Designing a nanobody against Gilvibacter Hcp

The target is Hcp, the type VI secretion system needle protein, from Gilvibacter.

Target sequence, possibly one domain of the protein: MFGQDMPADSVKFPDDFFGRYTGMLTIDNGSNVQEIEMSFELSVTDTLGVYNYVLGYQGQAPREYLLKTVDAVKGLYQVDEQNDIVLDARLVGQTLISIFEVQGNLITTREEFFTDGRMIFEITMVQTDKPEISGGTSEEIPEVKSYPVRVVQRAYLTRRD

Starting nanobody, numbered sequentially rather than by an antibody scheme: QVQLVESGGGLVQPGGSLRLSCAASGFTSNRYTVAWFRQAPGKEREGVSWLLAFIPYPTYVDSVKDRFTISRHNANNTVYLQMNMLKPEDTAIYYCAATRRITWDQGESAFDYWGQGTQVTVSS

Modelled complex:
Amino acid sequence: MFGQDMPADSVKFPDDFFGRYTGMLTIDNGSNVQEIEMSFELSVTDTLGVYNYVLGYQGQAPREYLLKTVDAVKGLYQVDEQNDIVLDARLVGQTLISIFEVQGNLITTREEFFTDGRMIFEITMVQTDKPEISGGTSEEIPEVKSYPVRVVQRAYLTRRD
Amino acid sequence: QVQLVESGGGLVQPGGSLRLSCAASGFTSNRYTVAWFRQAPGKEREGVSWLLAFIPYPTYVDSVKDRFTISRHNANNTVYLQMNMLKPEDTAIYYCAATRRITWDQGESAFDYWGQGTQVTVSS
């Protein structure tokens, strides 16, 4: 009958999301909330499967990275910081997700893109050497390491054409 | 070779503003945690503001929150402390400090490199 064949399969990443997105980044450490201006840009390069991935933060020079396709069918990408750091990223639906550790800090990033020109940018940060441990009290209750979230940064960005 | 050189200190009236600069050589871009510390006459040196390496995460001691802003300008490898609504109790020698680590430790011992300091005097 009338299909609701909705757009996830018909959406082309990153092609449908090119542009420069701007808004306010909220930085929440559990005690205080701060806001800074933020931008995100995704655009073509001269190389197929390689895209500009630019992060702008108030008071800082832009971070000019590359988004590189590894396997588009599997949603596998890399963010190349162009400084010998390369971060694996996975596209799940319209959300690009990376998880990486640097100097005892585990960082997750999420970029969720919408077809109406919005995106949500989010970072969480935890310390990998500071778990809270619970469980481990019987065969049926395994030990669990819980990592308190130190900081959440979130921005609701709007593309400016 | 790492060097940190502060500038921008001076005499200012209460309610005034100053911008401190820290020229940082031997570091690149956002790859170092930077902090401002201050030492008032007869007091222990205390942390004022921190900017974490890698992630844009500025923090401030409560007494300067909403008045001071830390920022970094990578093109000239300079860190700034914008100080607004200055009070006599802000009078101190201000020091720029840095480490190559992403660290949540805000104490002096977390920082490997230090500048020589710049005097800020707020005179009522």
């Amino acid at each position: 009958m009338f299909g609701q064949d909705m757009p996830a399969d018909s959406v082309k990443f990153p092609d449908d999301f090119f542009g420069r997105y701007t808004g306010m980044l909220t930085i929440d450490n559990g005690s205080n909330v701060q806001e800074i201006e933020m931008s995100f840009e995704l655009s073509v390069t001269d190389t197929l499967g390689v895209y500009n991935y630019v992060l702008g933060y108030q008071g800082q020079a832009p971070r000019e990275y590359l988004l590189k396709t590894v396997d588009a069918v599997k949603g596998l990408y890399q963010v190349d910081e162009q400084n010998d750091i390369v971060l694996d990223a996975r596209l799940v639906g319209q959300t690009l997700i990376s998880i990486f550790e640097v100097q005892g800090n585990l960082i997750t990033t999420r970029e969720e893109f919408f077809t109406d020109g919005r995106m949500i940018f989010e970072i969480t940060m935890v310390q990998t050497d500071k778990p809270e441990i619970s469980g481990g009290t019987s065969e049926e209750i395994p030990e669990v390491k819980s990592y308190p979230v130190r900081v959440v940064q979130r921005a609701y960005l709007t593309r400016r054409d | 070779q790492v060097q940190l050189v502060e500038s921008g200190g001076g005499l200012v009236q209460p309610g005034g503003s100053l911008r401190l600069s820290c020229a940082a050589s031997g570091f690149t871009s956002n790859r170092y945690t930077v902090a401002w510390f201050r030492q008032a006459p007869g007091k222990e040196r205390e942390g004022v503001s921190w900017l974490l390496a890698f992630i844009p995460y500025p923090t401030y001691v409560d007494s300067v929150k909403d008045r001071f802003t830390i920022s970094r300008h990578n093109a000239n490898n300079t860190v700034y402390l914008q100080m607004n609504m200055l009070k006599p109790e802000d009078t101190a020698i201000y020091y720029c400090a840095a480490t190559r680590r992403i660290t949540w430790d805000q104490g002096e011992s977390a920082f490997d490199y230090w500048g020589q300091g710049t005097q800020v005097t707020v005179s009522s």

All structures and binding outcomes here are computed, not measured.

If the nanobody receives L51I, P58N and R100N, does predicted binding go down? Yes, it drops, and the starting design remains the running best. Before the change, the backbone of CDR2 Pro58 hydrogen-bonds to target Gln34, while binder Leu51 and Arg100 only graze target Gln60 and Gln103, respectively. Losing proline's rigid ring may loosen the loop, but the candidate cannot be placed reliably on the target, so the cause is uncertain.

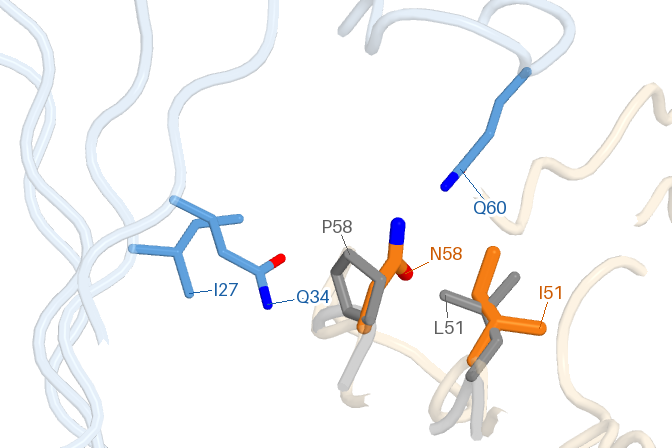
P58N and L51I near target Ile27, Gln34 and Gln60, with old side chains gray, new ones orange and target residues blue. Dashes in these pictures mark polar contacts in a single prediction; the description keeps to bonds found in a majority of the models.

How does a candidate with R31F and A53N compare with the running best in predicted affinity? It comes out ahead, and both replacements are kept. In CDR1, Phe31 gives up arginine's salt bridge to target Glu81, hydrogen bond to Asn83 and packing against Ile85. In CDR2, where alanine had no lasting contact, Asn53 hydrogen-bonds to target Gln60 and makes a backbone bond to Arg63. These bonds may outweigh the losses, which also include the contacts of binder Asn30 and Lys65.

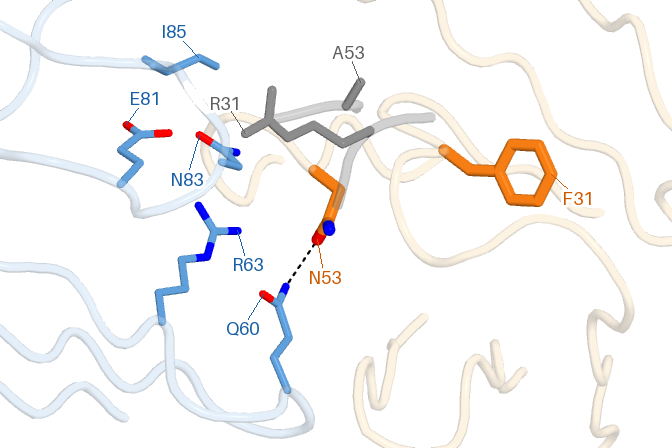
R31F and A53N with target Gln60, Arg63, Glu81, Asn83 and Ile85.

What is the verdict on I55Q with I102P? The pair is predicted to be highly detrimental and is discarded. Binder Ile55 rests against target Ile123 and Met125, a nonpolar surface that probably suits glutamine poorly. In CDR3, Ile102 touches target Val102 and makes a backbone hydrogen bond to Gln103, which proline could disrupt because it restricts the backbone and lacks an amide hydrogen. No dependable complex emerges to confirm either idea.

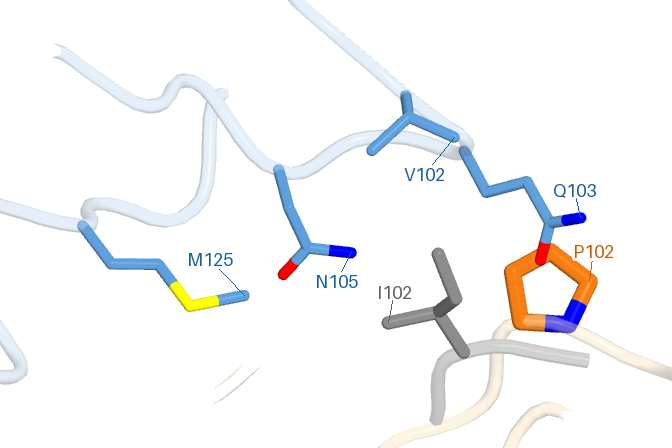
I102P laid onto the earlier design's pose, beside target Val102, Gln103, Asn105 and Met125.

With F54G and Y57F, is the nanobody expected to hold the target as well as before? No, far less well, and it finds no clear binding position. Glycine removes the binder ring that lies against target Phe100, Val102 and Ile107. Phenylalanine at binder position 57 keeps the ring that meets target Ile27, Asn29 and Val151, but lacks the hydroxyl for a hydrogen bond to Asn29. Either loss could matter, and neither replacement is kept.

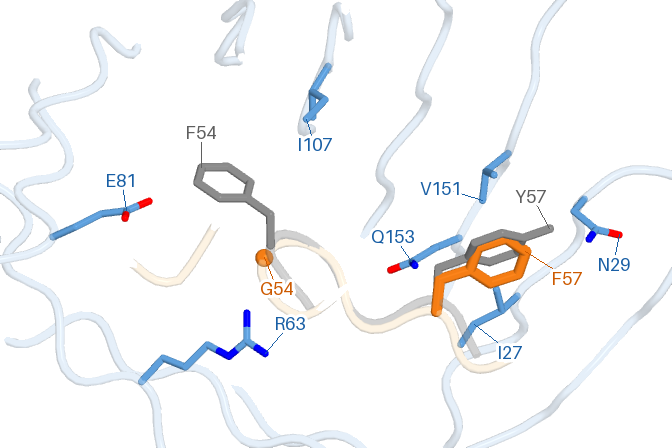
Y57F and F54G among target residues including Ile27, Asn29, Arg63, Ile107 and Val151.

Does introducing Y32F, P56S, Y57H and I102P lower predicted binding? Yes, sharply, so the running best stands. Binder Pro56 normally nestles against target Ile36 and Tyr57, and serine offers less nonpolar surface and more flexibility. Histidine shortens the reach of the binder's own Tyr57 toward target Asn29, and proline again threatens the CDR3 backbone bond. Binder Tyr32 has no persistent contact. Without a trustworthy structure, these possible effects cannot be separated.

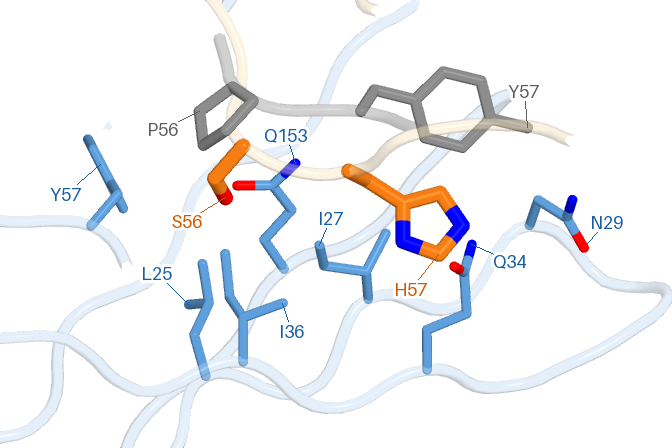
Y57H and P56S laid onto the earlier design's pose, near target Ile27, Asn29, Ile36, Tyr57 and Gln153.

Where does a candidate with N53A and F111Y stand against the running best? Its predicted affinity falls short, and it is set aside. Binder Ala53 keeps the backbone bond to target Arg63 but loses the hydrogen bond to Gln60. Binder position 111 makes no stable contact with either ring. This suggests that the Asn53 amide is useful, although an indirect effect of F111Y remains possible.

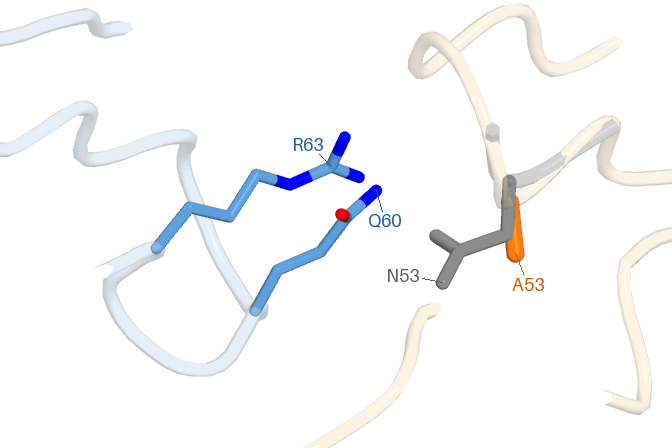
N53A with target Gln60 and Arg63.

What is the verdict on Y32L and R101V? They are computed to be strongly detrimental and are not kept. The contacts do not explain this: binder Tyr32 has no regular partner on the target, Arg101 only brushes target Gln103, and the candidate has no reliable placement. One or both original residues may help shape the binding loops.

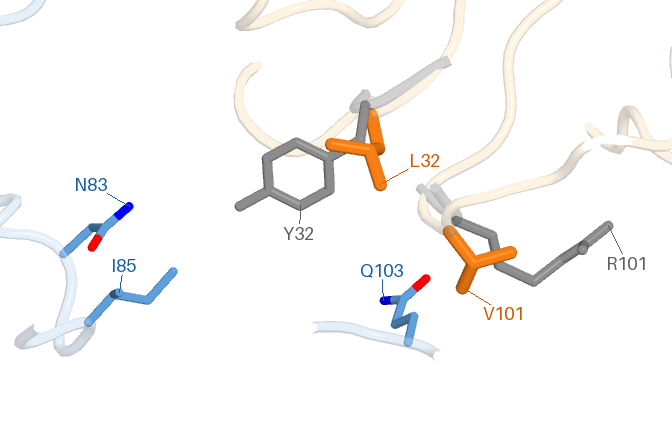
R101V and Y32L laid onto the earlier design's pose, near target Asn83, Ile85 and Gln103.

Does a candidate with F31Y, N53P and P56Y hold on as well as before? Yes, about equally well in the prediction, so the running best is unchanged. Binder Tyr31 hydrogen-bonds to target Glu81 and Asn83 and leans on Ile85. Binder Tyr56 retains proline's contacts and also reaches target Ile27 and Gln60. However, binder Pro53 loses the bonds to target Gln60 and Arg63, and Phe54 leaves target Ile107. The gains and losses plausibly cancel.

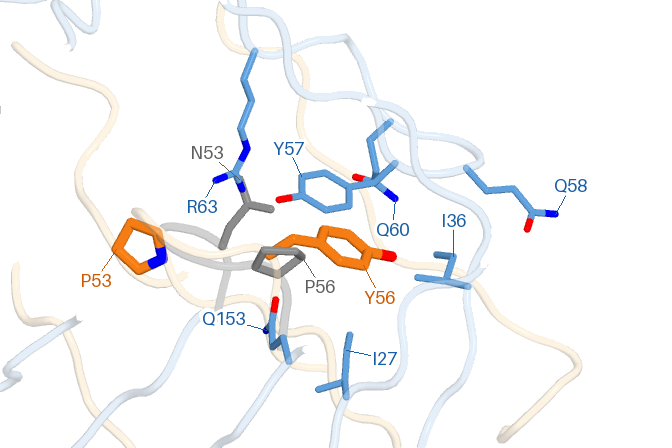
P56Y and N53P with target Ile27, Ile36, Tyr57, Gln60, Arg63 and Gln153.

If F54D and Y57W go in, does modelled binding go down? Yes, steeply, and the candidate is dropped with no credible bound structure. Aspartate brings a charge to where binder Phe54 meets target Phe100, Val102 and Ile107, and burying it there is probably costly. Tryptophan at binder position 57 may also be too bulky, and it lacks tyrosine's hydroxyl for bonding to target Asn29.

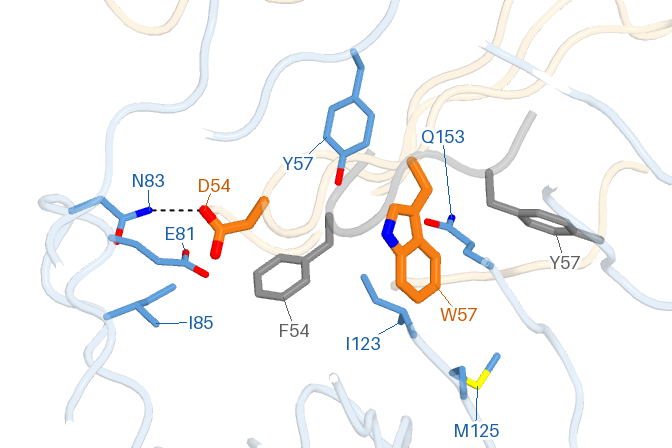
Y57W and F54D with target Tyr57, Glu81, Asn83, Ile85, Ile123, Met125 and Gln153.

How does a candidate carrying L52Q and R100A compare with the running best? It falls far short in predicted affinity and is rejected. Binder Leu52 has no consistent contact in the running best, and Arg100 merely skims target Gln103, so direct contacts offer little explanation. The candidate's position on the target is unresolved, and lost support for CDR2 or CDR3 is only a guess.

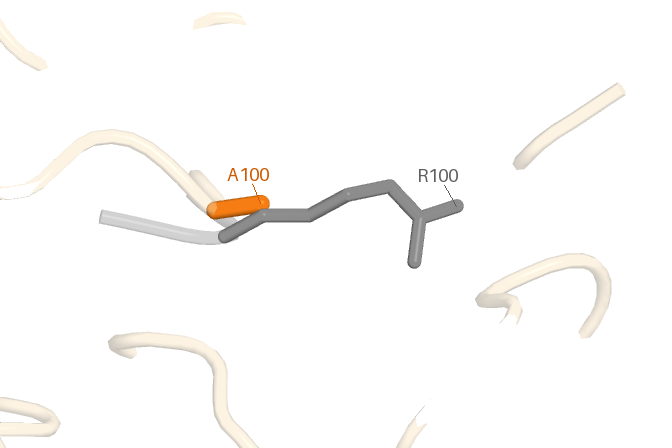
R100A laid onto the earlier design's pose, with no target residue close enough to draw.

What is the verdict on N30D with P56Y? The pair is predicted to be beneficial and enters the running best. Binder Tyr56 preserves the packing against target Ile36 and Tyr57 and the backbone bond to Gln153, while its larger ring adds Gln60. Binder Ile55 also gains target Ile107. Position 30 in CDR1 has no lasting contact before or after, so the broader packing is a plausible cause, though the added charge may contribute.

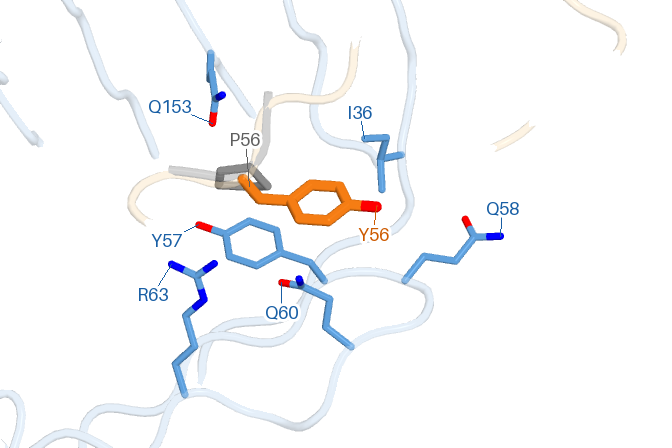
P56Y with target Ile36, Tyr57, Gln58, Gln60, Arg63 and Gln153.

After Y56P, Y57N, P58F and W104F, does the nanobody hold on as well? Yes, and the prediction is better still, so all four are carried forward. Binder Phe58 trades proline's backbone bond to target Gln34 for packing against Ile27, Gln34 and Ile36, plus backbone bonds to Asn29 and Asn32. The smaller binder Asn57 releases target Ile27 but still hydrogen-bonds to Asn29, so its neighbor's ring appears to take over that nonpolar patch. This may more than repay what is lost: binder Pro56 no longer reaches target Gln60, and binder Phe104 keeps tryptophan's packing partners without the hydrogen bond to target Asn105.

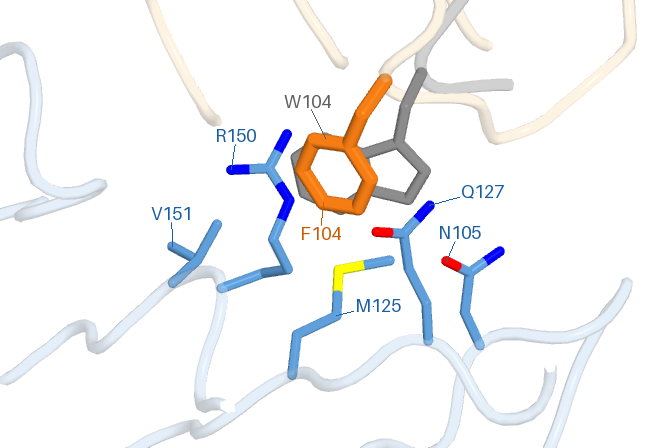
W104F with target Asn105, Met125, Gln127, Arg150 and Val151.

Do L52F, I55V, N57Y and F104Y reduce predicted binding? Yes, greatly, and none is kept. The nanobody shifts on the target. Its Phe52 loses leucine's contact with target Met125, its shorter Val55 loses target Gln153, and its Tyr57 touches target Val151 without bonding to Asn29. Binder Tyr104 keeps target Met125 but exchanges Gln127, Arg150 and Val151 for Val102 and Gln103. Since tyrosine at 57 fits in earlier designs, the trouble may be crowding beside binder Phe58, or may come from the other replacements.

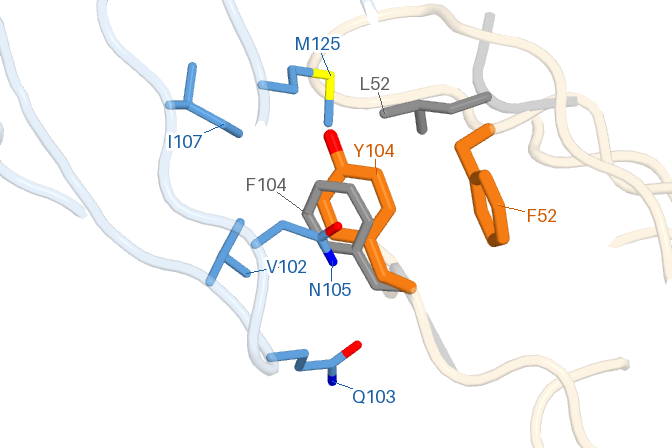
F104Y and L52F, with the old binder laid onto the new pose, near target Val102, Gln103, Asn105, Ile107 and Met125.

How does a candidate with I55F, R100G, I102R and F104Y measure up? Its computed affinity is far below that of the running best, which stays. No convincing complex forms in the model, so the reasons are tentative. Phenylalanine may overfill the space binder Ile55 occupies against target Ile123 and Met125. In CDR3, glycine may slacken the loop, arginine brings charge beside target Val102, and tyrosine's hydroxyl may not fit where the plain ring sits.

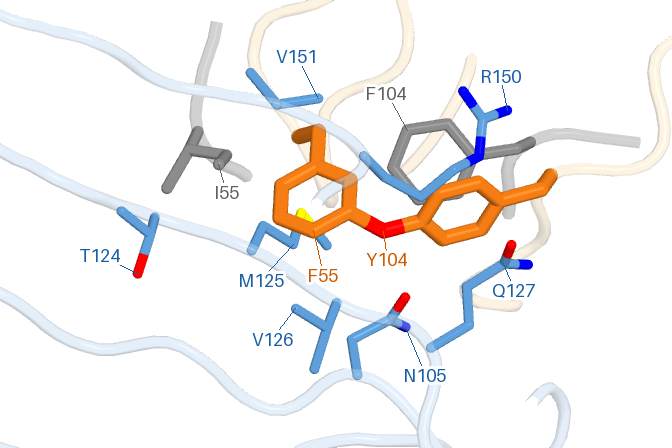
F104Y and I55F laid onto the earlier design's pose, near target Asn105, Met125, Gln127, Arg150 and Val151.

What is the verdict on R100N, I102M and F104W? They are predicted to be beneficial, and this candidate becomes the running best. Binder Trp104, whose ring can donate a hydrogen bond, regains target Asn105 while still lying against Met125, Gln127, Arg150 and Val151. Binder Met102 keeps the backbone bond to target Gln103 and moves its packing from Val102 and Gln103 to Asn105. Binder Asn100, like arginine, hardly meets the target. Elsewhere, binder Asp30 gains a salt bridge to target Arg63 and binder Phe31 settles against target Ile85 and Val102, although binder Phe54 and Ile55 lose some packing. No single replacement can be credited.

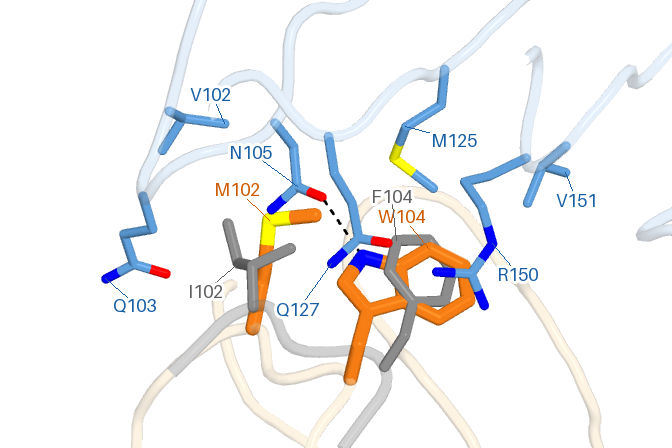
F104W and I102M with target Val102, Gln103, Asn105, Met125, Gln127, Arg150 and Val151.

The best design overall carries N30D, R31F, A53N, Y57N, P58F, R100N and I102M, and is predicted to bind far better than the start, with a confidently modelled interface.

Final sequence: QVQLVESGGGLVQPGGSLRLSCAASGFTSDFYTVAWFRQAPGKEREGVSWLLNFIPNFTYVDSVKDRFTISRHNANNTVYLQMNMLKPEDTAIYYCAATNRMTWDQGESAFDYWGQGTQVTVSS

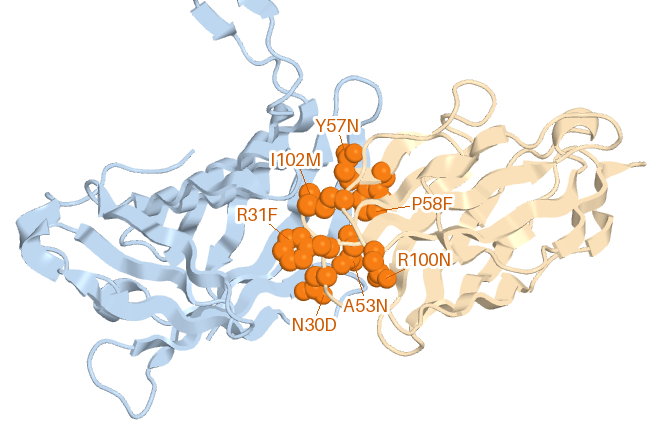
The whole final complex, with the target pale blue, the binder pale orange and side chains that differ from the start as orange spheres.

The predictions favor a binder whose CDR2 carries most of the interface. Its Phe54 and Ile55 supply an aromatic ring and a branched nonpolar side chain for target Phe100, Ile107, Ile123 and Met125. Binder position 56 accepts proline or tyrosine against target Ile36 and Tyr57, and phenylalanine at 58 covers target Ile27 and Ile36. Polar partners flank this packing: binder Asn53 for target Gln60, and a hydrogen-bonding side chain at binder position 57 for target Asn29, with asparagine favored alongside Phe58.

In CDR3, the predictions favor isoleucine or methionine at 102, with its backbone bond to target Gln103 intact, and tryptophan or phenylalanine at 104, where tryptophan adds a bond to target Asn105. In CDR1, Asp30 and Phe31 can add a salt bridge and packing, depending on the rest of the design.

The choices to avoid, all judged in combination with other replacements, are glycine or aspartate at binder position 54, glutamine, valine or phenylalanine at 55, proline or arginine at 102, and tyrosine at 104. Binder Tyr32, Leu52 and Arg101 also deserve caution: they touch the target little, yet every candidate that changes one is predicted to bind far more weakly.